Student: The target is the bacterial small ribosomal subunit protein bS6: MAKVTANYEVVYIVDPAQGEESIAAMVAKFKALAEQHGSAVEVEEWGARKLAYPINYKNDGYYVLMTFTSGPEFPKELDRVLGITEGVMRSMIVCKGE

The starting antibody Fv, numbered sequentially along each chain, is: VH: QVQLVQSGAEVKKPGASVKVSCKASGYTFTDYAINWVRQATGQGLEWMGWMDPENGATGYAQKFQGRVTMTRNTSISTAYMELSSLRSEDTAVYYCARNSYPTGFAELFPLGVWGQGTTVTVSS VL: QSVLTQPPSVSAAPGQKVTISCSGSSSNSGSMLVYWYQQLPGTAPKLLIYSNKYRPSGIPDRFSGSKSGTSATLGITGLQTGDEADYYCGTDDQGEEVTAVFGGGTKLTVL

Predicted starting complex, target first:
Amino acid sequence: MAKVTANYEVVYIVDPAQGEESIAAMVAKFKALAEQHGSAVEVEEWGARKLAYPINYKNDGYYVLMTFTSGPEFPKELDRVLGITEGVMRSMIVCKGE
Amino acid sequence: QVQLVQSGAEVKKPGASVKVSCKASGYTFTDYAINWVRQATGQGLEWMGWMDPENGATGYAQKFQGRVTMTRNTSISTAYMELSSLRSEDTAVYYCARNSYPTGFAELFPLGVWGQGTTVTVSS
Amino acid sequence: QSVLTQPPSVSAAPGQKVTISCSGSSSNSGSMLVYWYQQLPGTAPKLLIYSNKYRPSGIPDRFSGSKSGTSATLGITGLQTGDEADYYCGTDDQGEEVTAVFGGGTKLTVL
Repeated sequence: MAKVTANYEVVYIVDPAQGEESIAAMVAKFKALAEQHGSAVEVEEWGARKLAYPINYKNDGYYVLMTFTSGPEFPKELDRVLGITEGVMRSMIVCKGE
Repeated sequence: QVQLVQSGAEVKKPGASVKVSCKASGYTFTDYAINWVRQATGQGLEWMGWMDPENGATGYAQKFQGRVTMTRNTSISTAYMELSSLRSEDTAVYYCARNSYPTGFAELFPLGVWGQGTTVTVSS
Repeated sequence: QSVLTQPPSVSAAPGQKVTISCSGSSSNSGSMLVYWYQQLPGTAPKLLIYSNKYRPSGIPDRFSGSKSGTSATLGITGLQTGDEADYYCGTDDQGEEVTAVFGGGTKLTVL
């Protein structure tokens, strides 16, 4: 019985006050996590961007896009880990299909 | 199916106002920003502003400040754009468009879902 | 305040490749993200490319996007007569307030 895989996209926003080194470590951590549980992992750092309106009284966020292919359990675990990681202001995972 | 359906064509005289509606279906209306974009005949796309249906927050292009009001009625999942003090150069097709991401991630681009457009003609 | 400049028109024969440029001037310190829209005659715009190079579901891979600095390119291979349309780039202008801006559009003629 073949395992079901699909393409996913995660966008997460990091508080820029974390600093350059902390952000780089965080991005590397989530990339490595996706590589352990899935394939075709790509990361694009959109960088510091102004928010259309504040999150927690902040006007800036550091945006990261990551795409990957995995089974359905990894996006659930990734969502959980992102939600408990200090400095991650928001995150969202979307299934892009197959 | 995510869909935006707009109200029908309008013919107005200079100095009047027009209010275009945009009814959303197939998703949670309050989770995504609605943008308005217009296009005069033979011209390019012109962004007018955005509105957050959850709380009614808006941001307008400077060109339209003071003439445009973007609102919603969440009980019928409908967004509105009202443009006042109409001039002949306001003759255009007006589009509503939904952001591809929920509010808090993006409010402007990308615009993944578009209404069919509403033609507004301003003539005397 | 950002301005996105596109050529007013491009043309190519069926089966060929065409590129459409979009050049901006940055008015902010962040990375420019470029979006591409196709507008077939008489229809609403349709998102082709988001965030420089990503395709929404349903967009064939013969459409591609790339960006270098403030310059972006939409590529279309295997041109079909149904690709004849206007193409717009767009970006968030990260000035004092966050606003959206579109390029002037490029008319693609398939001869």

Tutor: All structures here are computed, and each edit's effect is inferred from predictions rather than measured.

Student: Using H: and L: for the heavy and light chains and no prefix for the target, what does H:D52N do?

Tutor: Predicted binding is essentially unchanged, so the starting design remains the incumbent, our best so far. In CDR-H2, H:D52 hydrogen-bonds to the target's loop residue Y53, whereas asparagine only grazes it. That bond alone seems to contribute little here.

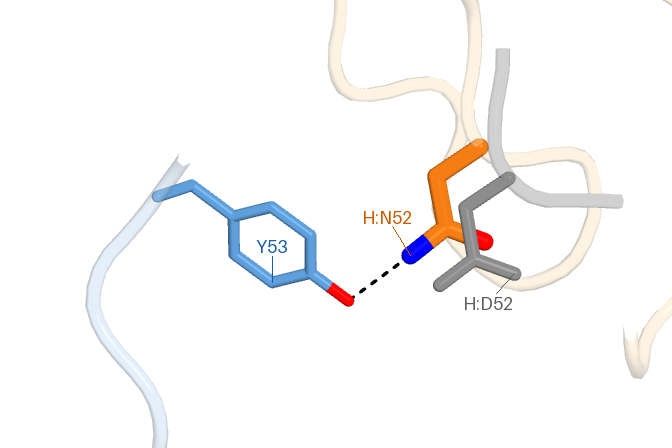
H:D52N beside target Y53, with the old side chain gray, the new one orange and target residues blue. These views use one predicted model apiece and draw its polar contacts as dashes; the text goes by what most predictions agree on, which may be fewer bonds.

Student: What about L:R55E in CDR-L2?

Tutor: It is predicted to be tolerated, with no gain, and is not kept. Arginine has only a faint contact with K96, while glutamate gives a backbone hydrogen bond to it. An acid near a lysine looks attractive, but no salt bridge appears.

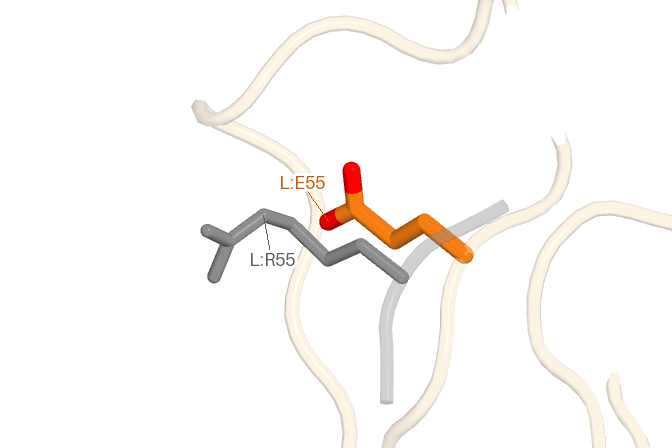
L:R55E, with no target residue near enough to be drawn.

Student: How does H:Y101L/L:L33D fare?

Tutor: It ranks far lower, and the incumbent stays. H:Y101 in CDR-H3 hydrogen-bonds to E9 and rests against M92, while L:L33 in CDR-L1 lies against W46 and R49. The variant cannot be placed reliably, so its contacts are unknown. Leucine lacks tyrosine's hydroxyl, and aspartate puts charge into a hydrophobic contact; either could be responsible.

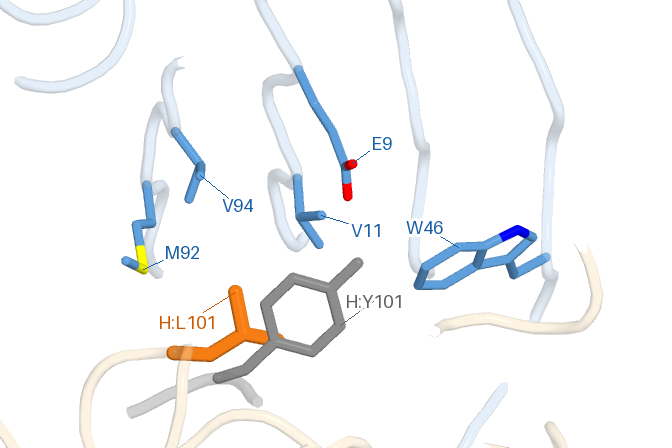
H:Y101L with target E9, V11, W46, M92 and V94.

Student: And H:E107V/L:S31Y?

Tutor: Predicted binding is improved, making this the incumbent. In CDR-L1, tyrosine keeps serine's backbone hydrogen bond to R49, adds packing against E44 and W46, and hydrogen-bonds to E44. In CDR-H3, valine trades glutamate's contacts with A52 and Y53 for Y63, and H:T103 now meets Y53. The larger ring plausibly helps by covering more of the target's strands, but this step cannot separate the two edits.

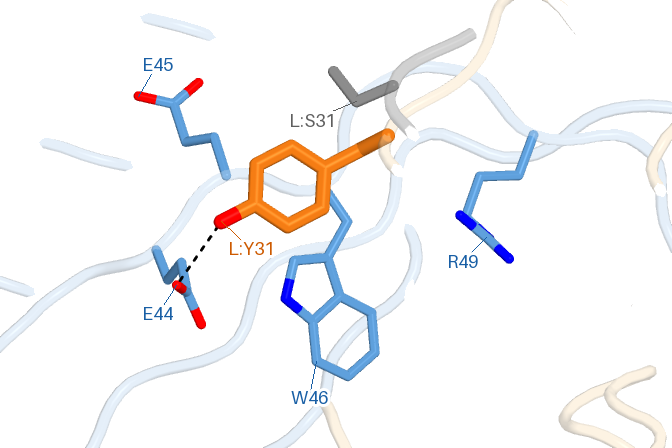
L:S31Y with target E44, E45, W46 and R49.

Student: What happens with H:G104T/H:F105L/H:L108R, all in CDR-H3?

Tutor: The combination is predicted to be damaging and is dropped. H:F105 spreads across V11, I13, R90, S91 and M92, whereas the smaller leucine loses I13 and R90. Threonine adds a backbone hydrogen bond to Y53, and arginine bonds to the backbone of A52, but the L:Y31 bond to E44 disappears. Poorer filling of the largely hydrophobic patch may outweigh the new polar contacts, although no edit is isolated.

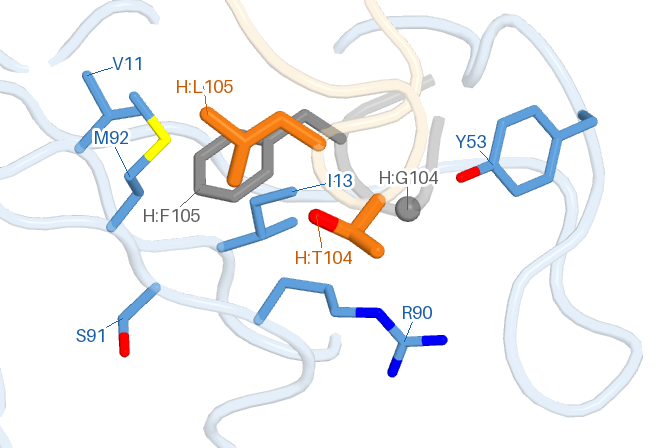
H:G104T/H:F105L with target V11, I13, Y53, R90, S91 and M92.

Student: How does H:A57K/H:V107E compare?

Tutor: It ranks lower, so the incumbent holds. In CDR-H2, lysine reaches Y53 where alanine had no stable contact, and the restored H:E107 leaves Y63 for A52 and Y53. Meanwhile H:T103 loses Y53, and H:A106 loses Y53 and I55. The new contacts may displace useful ones around this loop, but neither edit can be blamed alone.

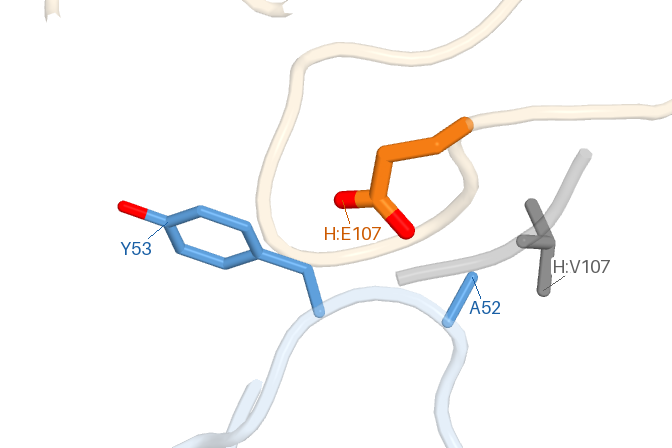
H:V107E near target A52 and Y53, with the old binder overlaid on the new pose.

Student: What does H:T103A/H:A106P/H:V107E give?

Tutor: It is predicted to be advantageous, and all three CDR-H3 edits enter the incumbent. H:A103 largely gives up threonine's contact with Y53. H:A106 touched L51, Y53 and I55 and shared a backbone hydrogen bond with A52; proline instead sits against A52 and Y53. H:E107 keeps valine's Y63 contact, adds a hydrogen bond to it and touches A52.

Proline may stiffen the loop in a useful shape. Since H:V107E also appears in the previous step, glutamate's value may depend on its neighbours, or the other edits may drive both outcomes.

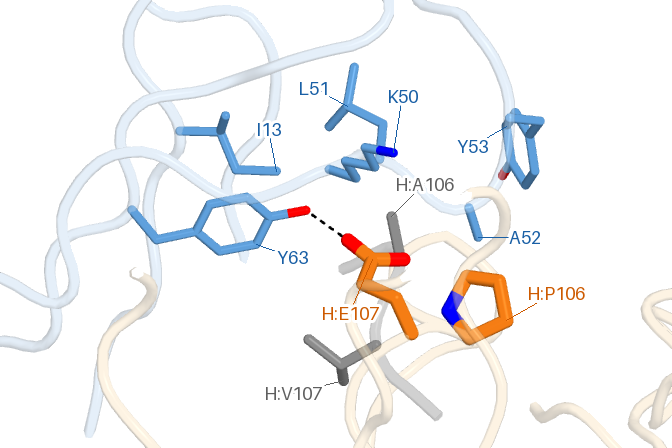
H:A106P/H:V107E near target L51, A52, Y53 and Y63, with the old binder overlaid on the new pose.

Student: What about H:D52E?

Tutor: This ranks higher and becomes the incumbent. By now aspartate only brushes Y53, while glutamate both hydrogen-bonds to it and lies against it. The extra methylene probably supplies reach and contact surface. That packing may matter, given that losing just the hydrogen bond with H:D52N made little difference.

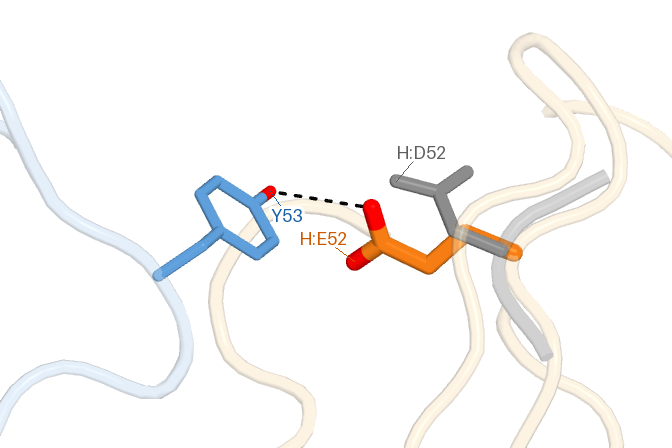
H:D52E beside target Y53.

Student: How does H:G104L/L:D92F turn out?

Tutor: Predicted binding is greatly reduced, and neither edit is kept. In CDR-L3, L:D92 forms a salt bridge with R49, which phenylalanine hardly contacts. H:L104 retains glycine's backbone bond to R90 and adds packing there, yet H:W50, L:Y50 and L:Y54 lose packing against Y53, E9 and T67, respectively. The missing charge pair is a likely cost, though replacing a flexible glycine could also strain CDR-H3.

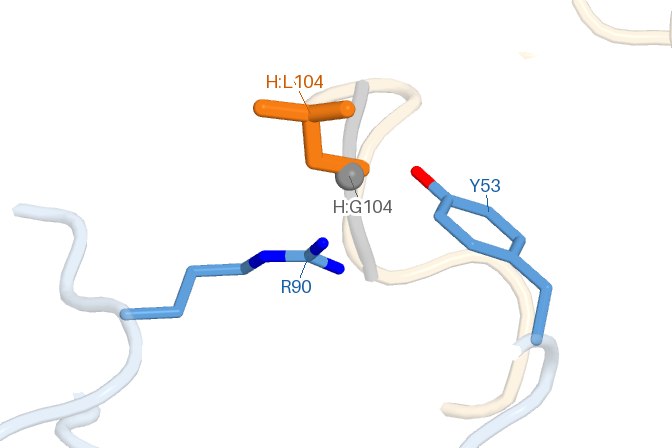
H:G104L with target Y53 and R90.

Student: And L:Q94Y, also in CDR-L3?

Tutor: It ranks lower and is set aside. Glutamine hydrogen-bonds to the backbone of K50, while tyrosine makes only slight contact. The neighbouring L:G95 and L:E96 lose their backbone bonds to K50 too. The bulky ring apparently unsettles a stretch of loop that depends on close polar pairing.

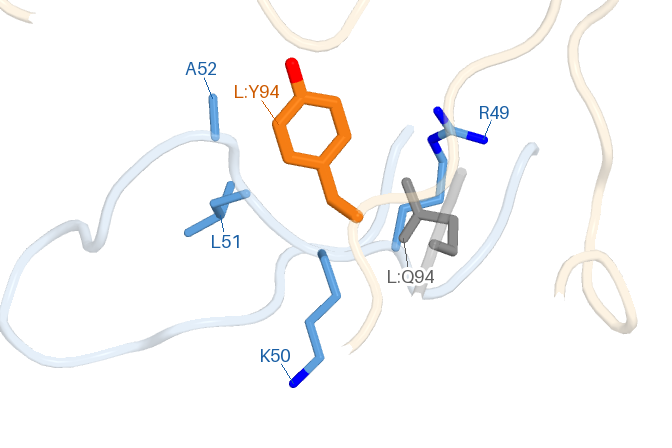
L:Q94Y with target R49, K50, L51 and A52.

Student: What comes of L:Y50N/L:K53D?

Tutor: The pair is predicted to be severely damaging, leaving the incumbent in place. The framework residue L:Y50 lies against E9 and hydrogen-bonds to it; the shorter asparagine finds no lasting partner. In CDR-L2, aspartate replaces lysine's salt bridge to E44 with a nearby like charge. H:W50 and H:E52 also lose their hold on Y53. Lost reach and repulsion probably both count against it.

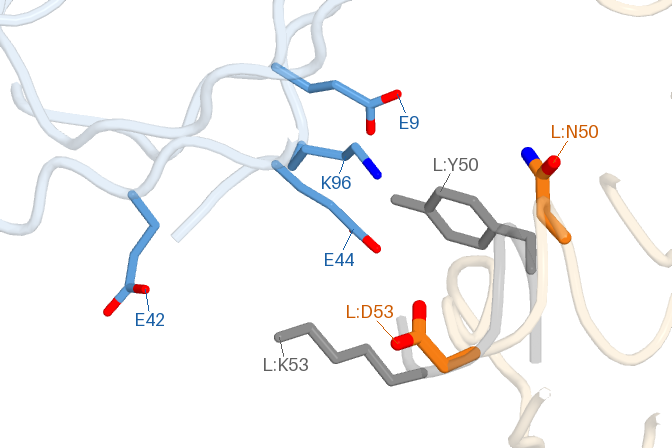
L:Y50N/L:K53D with target E9, E42, E44 and K96.

Student: What is the effect of L:Y31R?

Tutor: Predicted binding is reduced, so tyrosine stays. Arginine preserves the backbone bond to R49 but loses the packing against W46. The L:K53 salt bridge to E44 and the L:Y54 contact with T67 also go. This single edit supports the idea that an aromatic ring suits the surface beside W46.

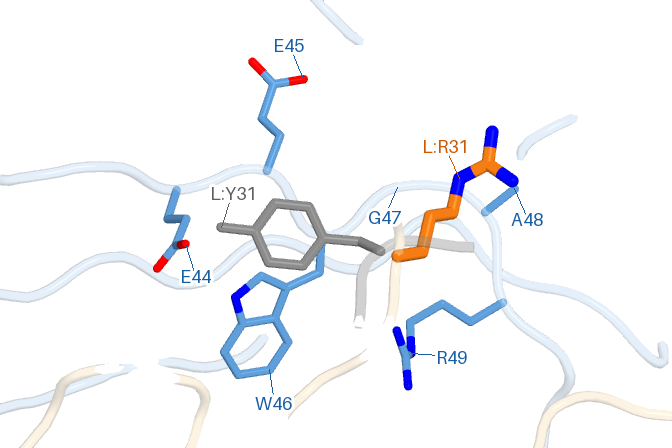
L:Y31R with target E44, E45, W46 and R49.

Student: How about L:Y50K?

Tutor: It ranks lower and is not carried forward. Lysine forms a salt bridge with E9 in place of tyrosine's hydrogen bond and packing. Elsewhere, H:G104 and H:F105 gain backbone bonds to Y53, while H:E52 loses Y53 and H:P106 loses A52. Complementary charge seems an inadequate substitute for the ring, which may help seat the whole binder.

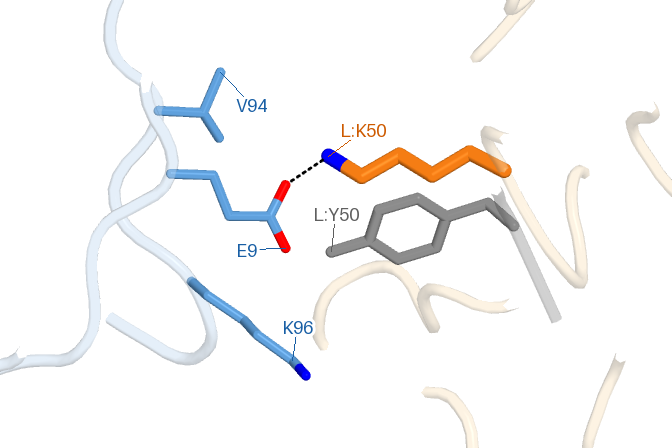
L:Y50K with target E9, V94 and K96.

Student: Where does H:E107L/L:Y31Q/L:Q94D rank?

Tutor: Far lower, so the incumbent is retained. Leucine still touches Y63 but loses glutamate's hydrogen bond and its A52 contact. L:D94 lacks glutamine's bond to the K50 backbone, and H:E52 again loses Y53. L:Q31 keeps both the W46 packing and the backbone bond to R49. The contacts therefore point toward the other two edits, without establishing their shares.

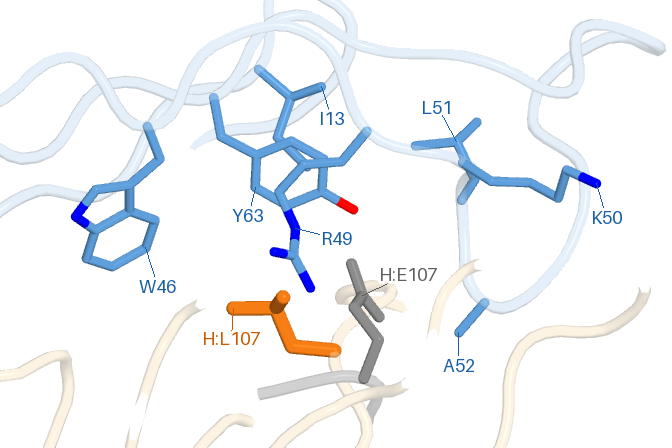
H:E107L with target I13, W46, A52 and Y63 among the residues drawn.

Student: What happens with H:F105D/L:Y50D?

Tutor: Predicted binding is sharply reduced, and the pair is rejected. H:D105 abandons phenylalanine's patch and only skims Y53, while L:D50 leaves E9 for a salt bridge with K96. The binder shifts, with H:Y101 and H:P102 losing M92 and H:G104 losing R90. Aspartate probably suits neither site, one being largely hydrophobic and the other next to an acid.

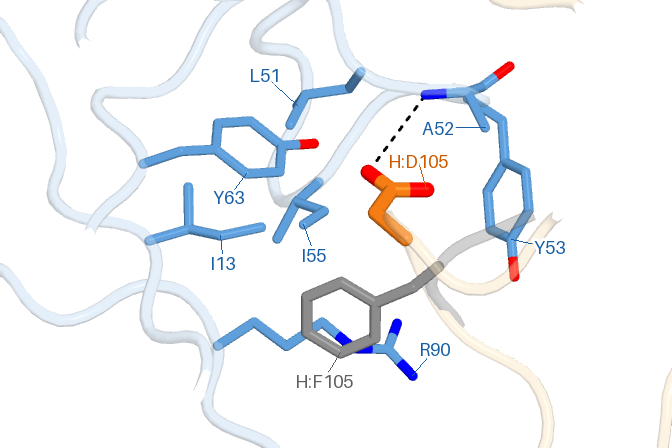
H:F105D with target I13, L51, A52, Y53, I55, Y63 and R90.

Student: And H:F105E on its own?

Tutor: It is predicted to be highly damaging, so phenylalanine remains. Glutamate loses V11 and makes only marginal contact with I13, R90, S91 and M92. Nearby, H:P106 and H:E107 lose packing against A52, and H:L108 loses W46. Here the cost belongs to one edit, most likely because a charged, flexible chain cannot replace a broad nonpolar ring.

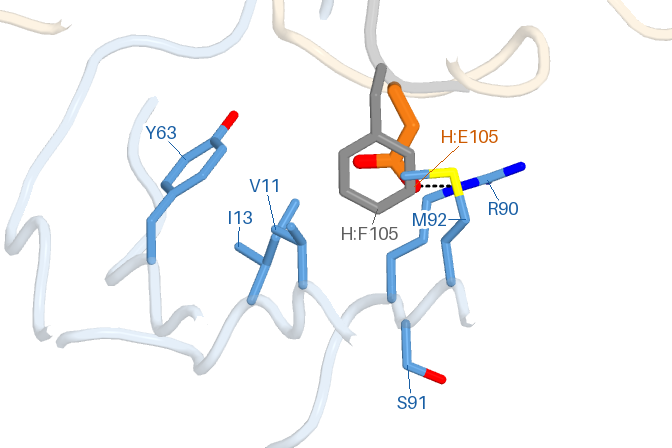
H:F105E with target V11, I13, Y63, R90, S91 and M92.

Student: Which design is best overall?

Tutor: The incumbent from the H:D52E step, which ranks far higher than the start and has a confidently predicted interface. It carries H:D52E/H:T103A/H:A106P/L:S31Y, with H:E107 back to its original identity.

Its sequence is: VH: QVQLVQSGAEVKKPGASVKVSCKASGYTFTDYAINWVRQATGQGLEWMGWMEPENGATGYAQKFQGRVTMTRNTSISTAYMELSSLRSEDTAVYYCARNSYPAGFPELFPLGVWGQGTTVTVSS VL: QSVLTQPPSVSAAPGQKVTISCSGSSSNSGYMLVYWYQQLPGTAPKLLIYSNKYRPSGIPDRFSGSKSGTSATLGITGLQTGDEADYYCGTDDQGEEVTAVFGGGTKLTVL

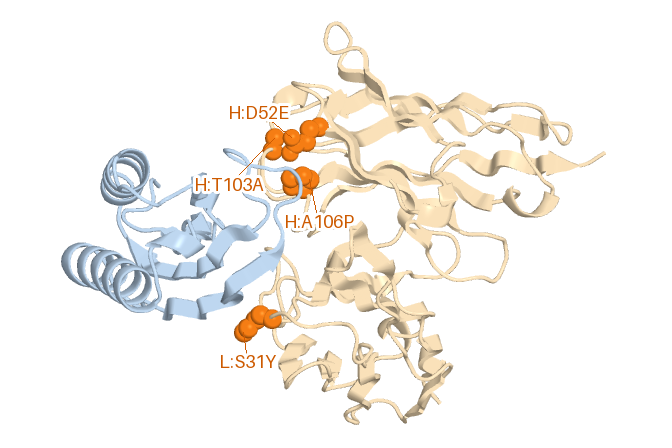
The whole final complex, with the target pale blue, the binder pale orange and side chains that differ from the start as orange spheres.

Student: So what does this target want from a binder?

Tutor: The predictions favor aromatic side chains against its strands: H:F105 over V11, I13 and R90 through M92, L:Y50 at E9, and L:Y31 at W46. Single edits support each. They also favor polar side chains with enough reach, namely H:E52 for Y53 and L:Q94 for the K50 backbone.

Evidence from combined edits is less direct, but supports keeping H:Y101 at E9 and M92, a hydrophobic L:L33 at W46, and the salt bridges from L:D92 to R49 and L:K53 to E44. In CDR-H3, the favored arrangement retains H:G104 and places H:P106 and H:E107 against A52, Y53 and Y63.

The predictions argue against acids on the hydrophobic patch or facing E9 and E44, a bulky ring at L:Q94, and trading aromatic packing for charge. A new contact is best judged together with whatever it displaces across the interface.